Researcher: A tryptophan on one helix marks the site on our target, a toxin from Agrobacterium. The binder is a nanobody, numbered sequentially rather than by an antibody scheme.

Target: MRAYRLTPKAQIDLELIWDYTEKSWGVSQAEVYVQSIRKTLEGLADGSVISQSAEHIRKKYRKSLIGSHIIFFKENNNAVEVVRILHHRMDTSRL

Starting nanobody: QVQLVESGGGLVQAGDSLTLSCAASGRTFFILTMGWFRQHPGKEREFVASITASGGSTYYADSVKGRFTISRDDVKNMVYLQMNSLKPEDTAVYYCAAAYIFSPTITAEDVSYWGQGTQVTVSS

A model of the two together, with the target as the first chain:
């Protein structure tokens, strides 16, 4: 089983997603949504979730859509490294 | 931000049991891998135990296997370390740790948040 880990920027992204979702729709919706992100990360690590190439943005990058967000990540020998978790309408030119 | 506060440390006799608790004050607790590290006098922090989010897979350092049990309560945002059959060699400051990682292999560099530590002293 492959592991996943979040870079410091991805950790901040996730915390901001929580804060925004909680303010907009309450704690229960934030829990449901962030759990769906976690389940997607687990699926990327074990290979059960399909991802797409994001090499047009950066070498070796992959992406996966979850809800209103895109998970950008790299695959290493022993882990999925989550680089960013960005809203799907955000400009990615500065990744 | 996640804040971690340990409690339950103290002075015990060899062979005794002790339960450490870690209260987490973060909204992303349920996505974090939680763990315990310990630091013997004059040494670096060493891994003791970890428990992953979802499903609760647990991992232990060889020196504590069969004696220590890690658990978590996602409703109360608590992590516990049950320490049985304590030995003088278990004397250390114990730290609660949180990491954004789903892996049995947690190093100190993987840790995103540390508690302030609680002293455990096991006398002969």
């Amino acid at each position: 089983m492959r592991a996943y880990r979040l870079t410091p920027k991805a950790q901040i992204d996730l915390e901001l997603i929580w804060d925004y979702t909680e303010k907009s729709w309450g704690v229960s919706q934030a829990e449901v949504y962030v759990q769906s992100i976690r389940k997607t990360l687990e699926g990327l690590a074990d290979g059960s979730v399909i991802s797409q190439s994001a090499e047009h943005i950066r070498k070796k990058y992959r992406k996966s859509l979850i809800g209103s967000h895109i998970i950008f990540f790299k695959e290493n020998n022993n882990a999925v490294e989550v680089v960013r978790i960005l809203h799907h309408r955000m400009d990615t030119s500065r990744l | 931000q996640v804040q971690l506060v340990e409690s339950g440390g103290g002075l015990v006799q060899a062979g005794d049991s002790l339960t450490l608790s870690c209260a987490a004050s973060g909204r992303t607790f349920f996505i974090l891998t939680m763990g315990w590290f310990r630091q013997h006098p004059g040494k670096e922090r060493e891994f003791v135990a970890s428990i992953t989010a979802s499903g609760g897979s647990t991992y232990y350092a060889d020196s504590v296997k069969g004696r220590f049990t890690i658990s978590r309560d996602d409703v109360k945002n608590m992590v516990y370390l049950q320490m049985n059959s304590l030995k003088p060699e278990d004397t250390a400051v114990y730290y609660c740790a949180a990491a954004y990682i789903f892996s049995p292999t947690i190093t100190a560099e993987d840790v995103s948040y540390w508690g302030q530590g609680t002293q455990v002293t096991v006398s002969s």

How do they meet?

Modeller: The nanobody's CDR1 loop lies against the target's helices around Trp18, Leu14 and Val34, while CDR3 pairs with the backbone of a target strand at Tyr4 and Leu6. All structures here are predicted, and each edit's effect is inferred from a computed assessment of the interface, not measured.

Researcher: With that as the baseline, what do Y100Q and F102L do in CDR3?

Modeller: Binder Tyr100 pairs with target Leu6, rests against Leu6, Gln11 and Leu14, and hydrogen-bonds to Glu15. Binder Phe102 touches target Met1 and Tyr4 and pairs with the latter's backbone. The design ranks far worse. It cannot be placed reliably, so neither edit can be singled out.

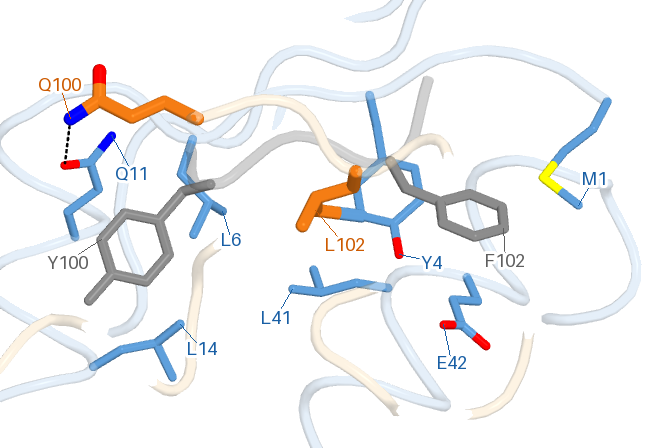
Y100Q and F102L near target Tyr4, Leu6 and Leu14, with old side chains gray, new ones orange and target residues blue. Each close-up shows one of several predicted models, with close polar atoms joined by dashes; some don't hold up in repeat predictions, and the text doesn't count them.

Researcher: What about I31V with Y100S?

Modeller: Besides the tyrosine, this replaces CDR1's Ile31, which sits against target Leu14, Val34 and Arg38. Predicted binding is much weaker, and the pose is uncertain. Both side chains shrink, which may leave Leu14 poorly covered.

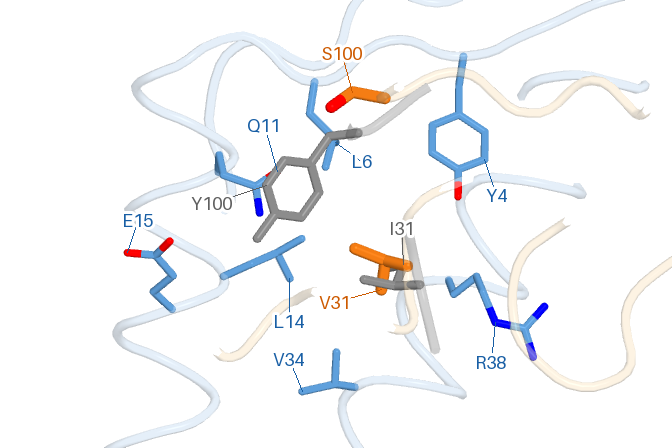
I31V and Y100S near target Leu6, Leu14, Val34 and Arg38.

Researcher: And I31V with Y100I?

Modeller: The same contacts are at stake, and the design again ranks far worse, without a dependable pose. Isoleucine is hydrophobic but lacks tyrosine's ring and hydroxyl, though I31V could also contribute.

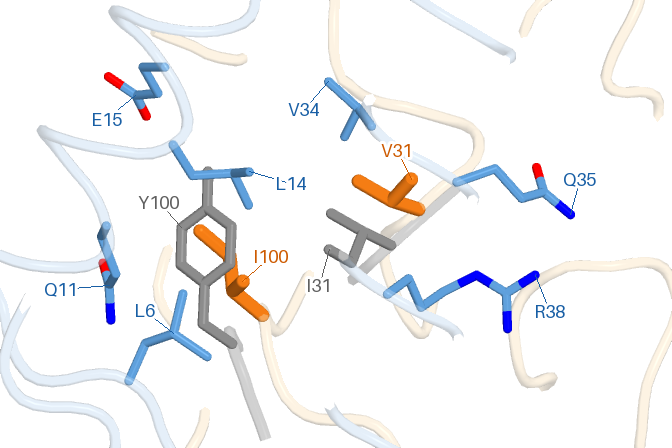
I31V and Y100I near target Leu14, Glu15 and Val34.

Researcher: What does Y100D do alone?

Modeller: Only the tyrosine lying between target Leu6 and Glu15 changes. Predicted affinity falls sharply. No trustworthy arrangement emerges, but aspartate would put negative charge near Glu15. Losing the tyrosine's broad contact plausibly hurts all these designs.

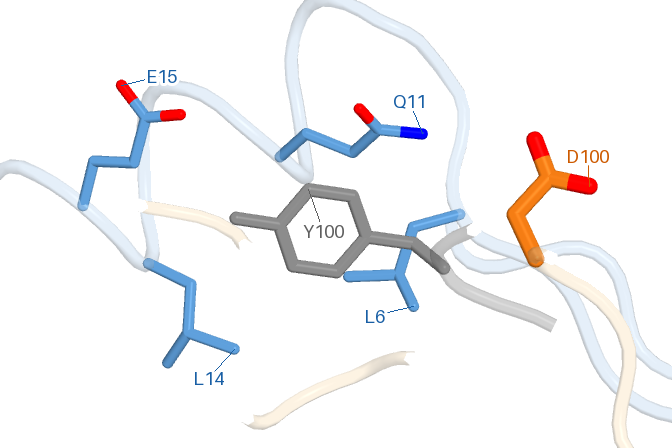
Y100D near target Leu6, Gln11, Leu14 and Glu15.

Researcher: How do F30H and S112D fare?

Modeller: CDR1's Phe30 lies against target Trp18, Glu31, Val34 and Gln35, and CDR3's Ser112 hydrogen-bonds to target Gln11. This is a poorer predicted binder, so the start remains the baseline. Its placement is unclear; either the more polar ring or the added charge could be responsible.

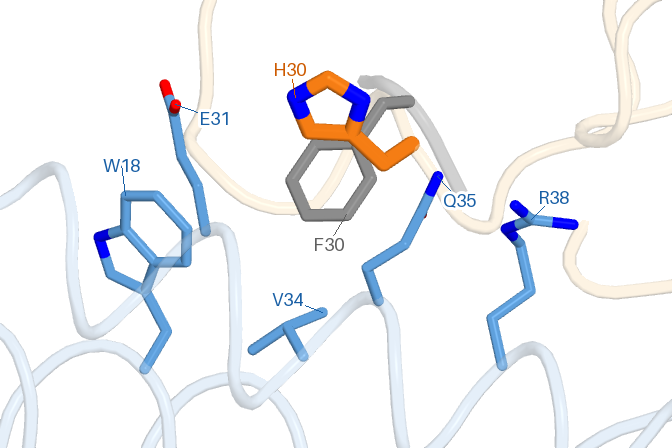
F30H near target Trp18, Glu31, Val34 and Gln35.

Researcher: What about M34F with F102N?

Modeller: CDR1's Met34 has no consistent target contact, while Phe102 touches target Met1 and Tyr4. The design ranks far better and becomes the baseline. Binder Asn102 touches target Ala3 and Tyr4, keeps the backbone pairing, and adds a side-chain hydrogen bond to Tyr4's backbone. Binder Phe30's backbone also gains a bond to target Arg38. A polar side chain probably suits the exposed strand edge, though binder Phe34, still without consistent contact, might help indirectly.

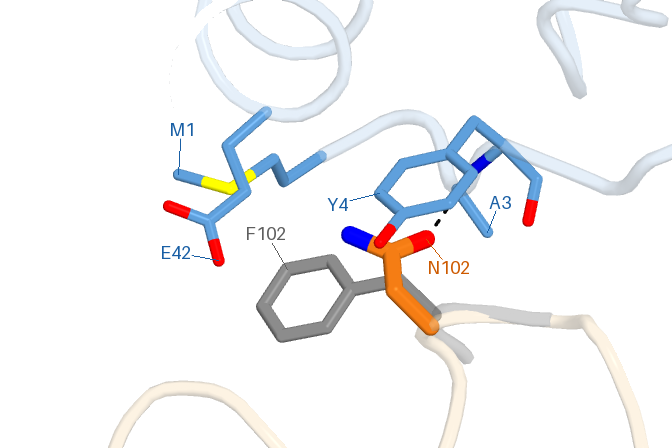
F102N near target Met1, Ala3 and Tyr4.

Researcher: What does T28I do in CDR1?

Modeller: Binder Thr28 touches target Leu14. Predicted binding is about unchanged, and the baseline stays. Isoleucine also reaches target Trp18, but the bond from binder Phe30 to Arg38 disappears, perhaps cancelling the gain.

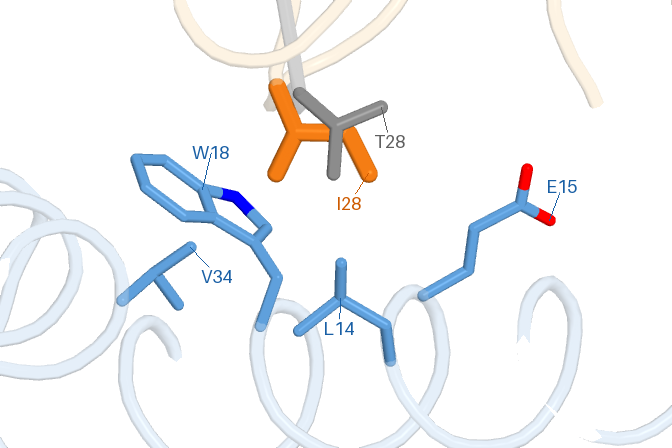
T28I near target Leu14 and Trp18.

Researcher: And T28L?

Modeller: It replaces the same threonine beside target Leu14. The modelled interface improves, and the edit is kept. Leucine contacts target Leu14, Glu15, Trp18 and Val34. Binder Arg27 trades close contact with target Asp19 for contact with Glu15 and a bond to its backbone, while binder Tyr100 loses its Glu15 bond. Branching farther from the backbone than isoleucine, leucine seems to fit better between the helices.

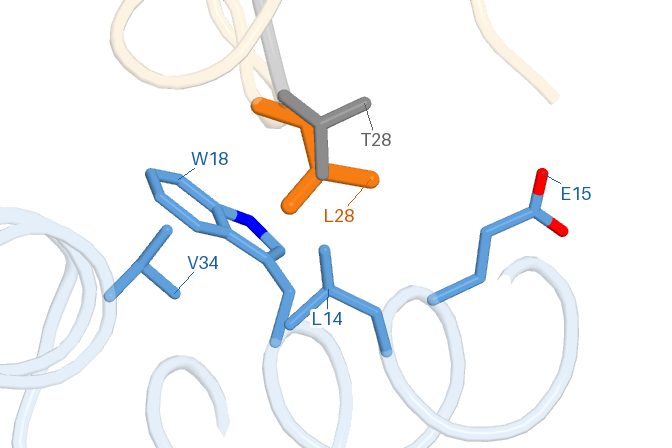
T28L near target Leu14, Glu15, Trp18 and Val34.

Researcher: What happens with N102L?

Modeller: Binder Asn102 touches target Ala3 and bonds to Tyr4 through both backbone and side chain. Predicted affinity falls steeply. Leucine keeps the backbone pairing and touches target Met1 and Tyr4, but cannot form the side-chain bond. Binder Tyr100 regains its Glu15 bond, evidently without compensating. This isolated edit suggests that polarity at 102 matters.

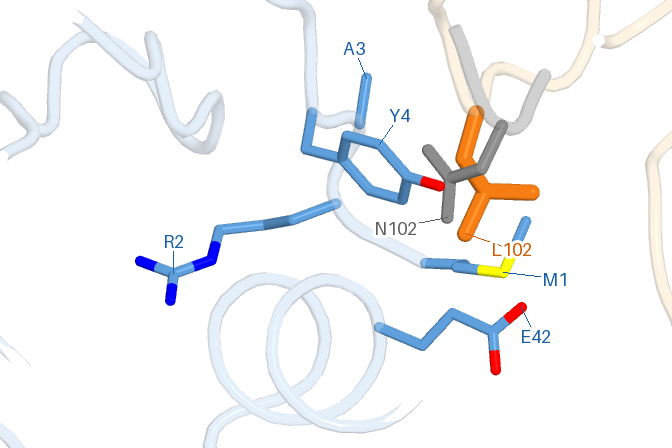
N102L near target Met1, Ala3 and Tyr4.

Researcher: And S54A, in CDR2?

Modeller: Binder Ser54 only grazes target Arg38. The design ranks about the same, so serine stays. Alanine touches target Glu42 instead, apparently an even exchange at the periphery.

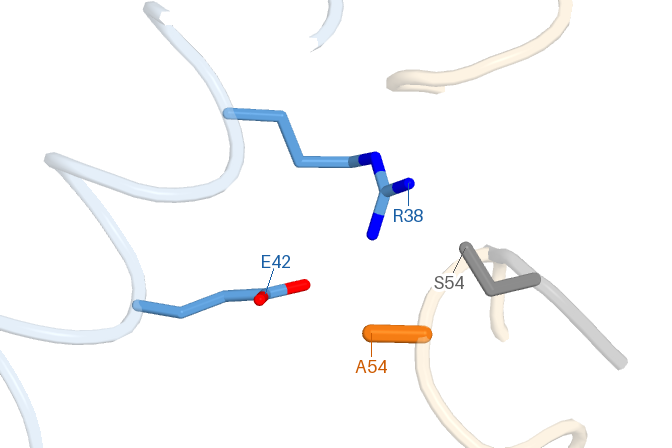
S54A near target Arg38 and Glu42, with the old binder laid onto the new pose.

Researcher: How about A53G with N102Y?

Modeller: CDR2's Ala53 brushes target Arg38, and binder Asn102 holds the strand at Ala3 and Tyr4. The modelled interface deteriorates greatly. Tyrosine keeps the backbone pairing and touches target Tyr4 and Glu42, but the side-chain bond goes, and glycine makes no lasting contact. Binder Arg27 and Phe30 lose their bonds to Glu15 and Arg38, and Tyr100 leaves target Leu14. The bulky ring may shift the binder, although glycine's flexibility could contribute.

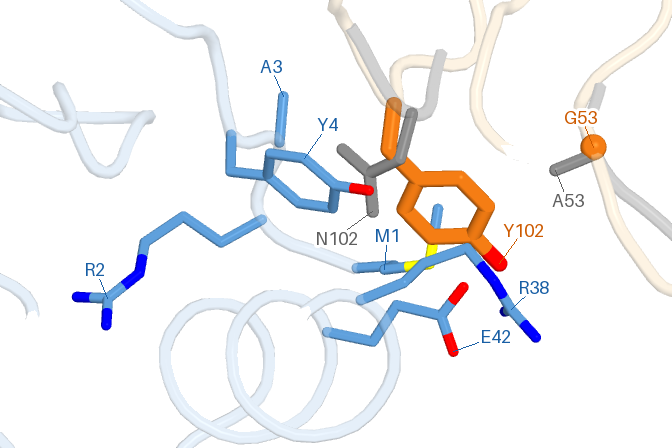
A53G and N102Y near target Tyr4, Arg38 and Glu42.

Researcher: What does L28Y do?

Modeller: Binder Leu28 sits among target Leu14, Glu15, Trp18 and Val34. This is a much poorer predicted binder. Tyrosine touches Glu15 and Trp18 and bonds to Glu15's backbone, but misses Leu14 and Val34. Nearby polar contacts reshuffle, including a salt bridge gained between binder Arg27 and target Glu22. The ring is probably too large for the hydrophobic recess.

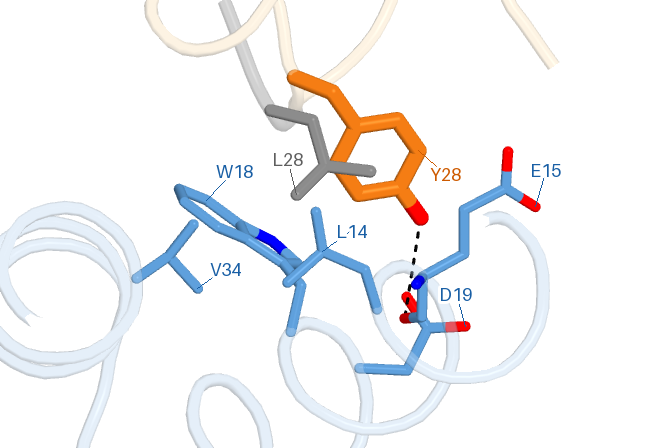
L28Y near target Leu14, Glu15, Trp18 and Val34.

Researcher: And N102S?

Modeller: The binder's asparagine touches target Ala3 and Tyr4 and bonds to Tyr4's backbone. Predicted binding is stronger, making this the baseline. Serine gives up Ala3 but preserves the backbone pairing and side-chain bond. The contacts don't explain the gain, though a shorter side chain may make that bond more easily.

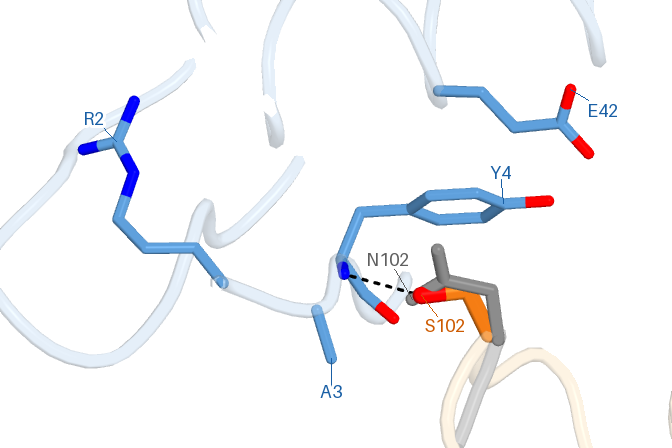
N102S near target Ala3 and Tyr4.

Researcher: What about L28R?

Modeller: The binder's leucine spans target Leu14, Glu15, Trp18 and Val34. The design ranks far worse. Arginine touches only Glu15, binder Ile31 loses target Val34, and binder Arg27 and Phe30 lose their bonds to Glu15 and Arg38. A charged group seems ill suited to this recess, even with a glutamate beside it.

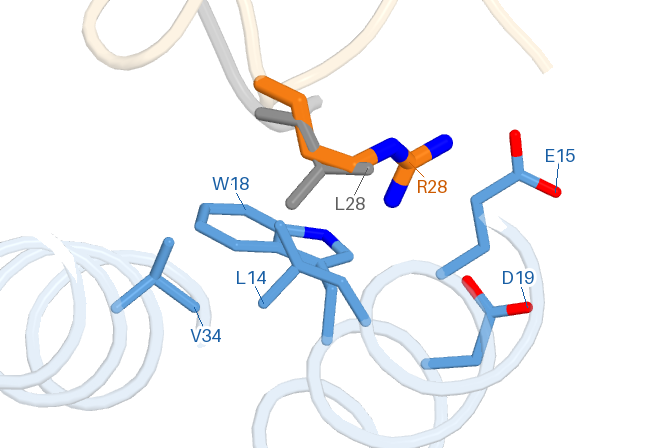
L28R near target Leu14, Glu15, Trp18 and Val34.

Researcher: How do G26L and R27P fare in CDR1?

Modeller: Binder Gly26 skims target Trp18. Arg27 lies against that ring, bonds to target Glu15's backbone and forms a salt bridge with Asp19. Predicted affinity rises, and both edits join the baseline. Proline keeps only the Trp18 contact, and leucine has no stable partner. Binder Tyr100 now touches Glu15 and bonds to it again, while Phe30 loses its Arg38 bond. Replacing glycine and adding proline may stiffen the loop, but their effects cannot be separated.

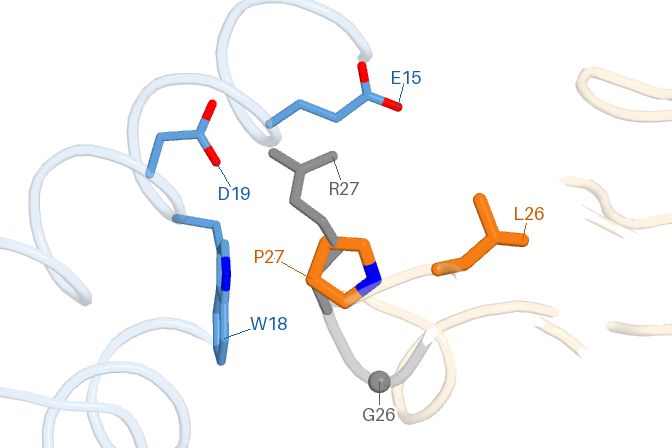
G26L and R27P near target Glu15, Trp18 and Asp19.

Researcher: And F30W with Y100H?

Modeller: Binder Phe30 contacts target Trp18, Glu31, Val34 and Gln35; binder Tyr100 covers Leu6, Gln11, Leu14 and Glu15. Predicted binding is far weaker. Tryptophan gains a backbone bond to target Arg38 but loses Trp18 and Glu31. Histidine keeps the strand pairing but loses Leu14 and Glu15. Binder Pro27, Leu28 and Ile31 also lose hydrophobic contacts. One ring may be too large and the other too short, though neither is tested alone.

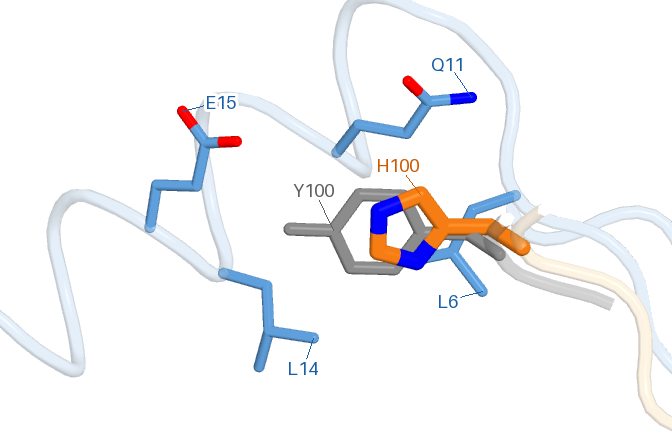
Y100H near target Leu6, Gln11, Leu14 and Glu15.

Researcher: Which design is best overall?

Modeller: The one carrying G26L, R27P, T28L, M34F and F102S. It ranks far better than the start, and its interface is confidently predicted.

Its sequence: QVQLVESGGGLVQAGDSLTLSCAASLPLFFILTFGWFRQHPGKEREFVASITASGGSTYYADSVKGRFTISRDDVKNMVYLQMNSLKPEDTAVYYCAAAYISSPTITAEDVSYWGQGTQVTVSS

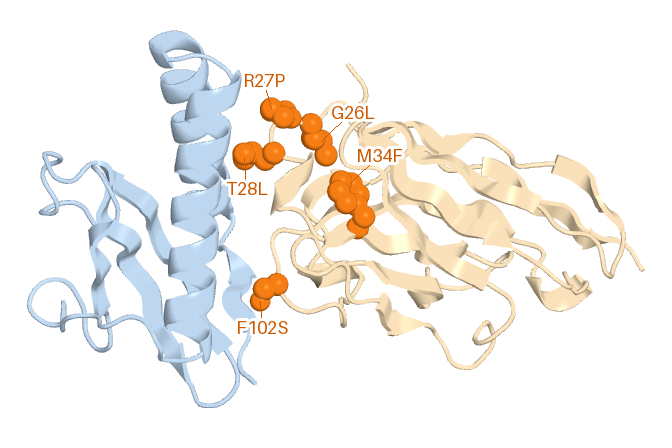
The final complex, with the target pale blue, the binder pale orange and side chains that differ from the start as orange spheres.

Researcher: So what does this target want from a binder?

Modeller: Along the target strand, the predictions favor backbone pairing from binder positions 100 and 102. They prefer tyrosine at 100, reaching across to target Leu14 and Glu15, and a small hydrogen-bonding side chain at 102, serine ahead of asparagine.

On the helices, they favor fitted hydrophobic side chains, binder Leu28, Phe30 and Ile31, over target Leu14, Trp18 and Val34. The binder's Leu26 and Pro27 are favored as a pair, despite a lost salt bridge. Its Ser54, Ser112 and Tyr113 add hydrogen bonds to target Arg38, Gln11 and Glu15 respectively, though alanine serves about equally at 54.

The predictions argue against replacing Tyr100, putting leucine or probably an aromatic ring at 102, and putting tyrosine or arginine at 28. Other rings at 30 look unpromising, but appear only alongside other edits.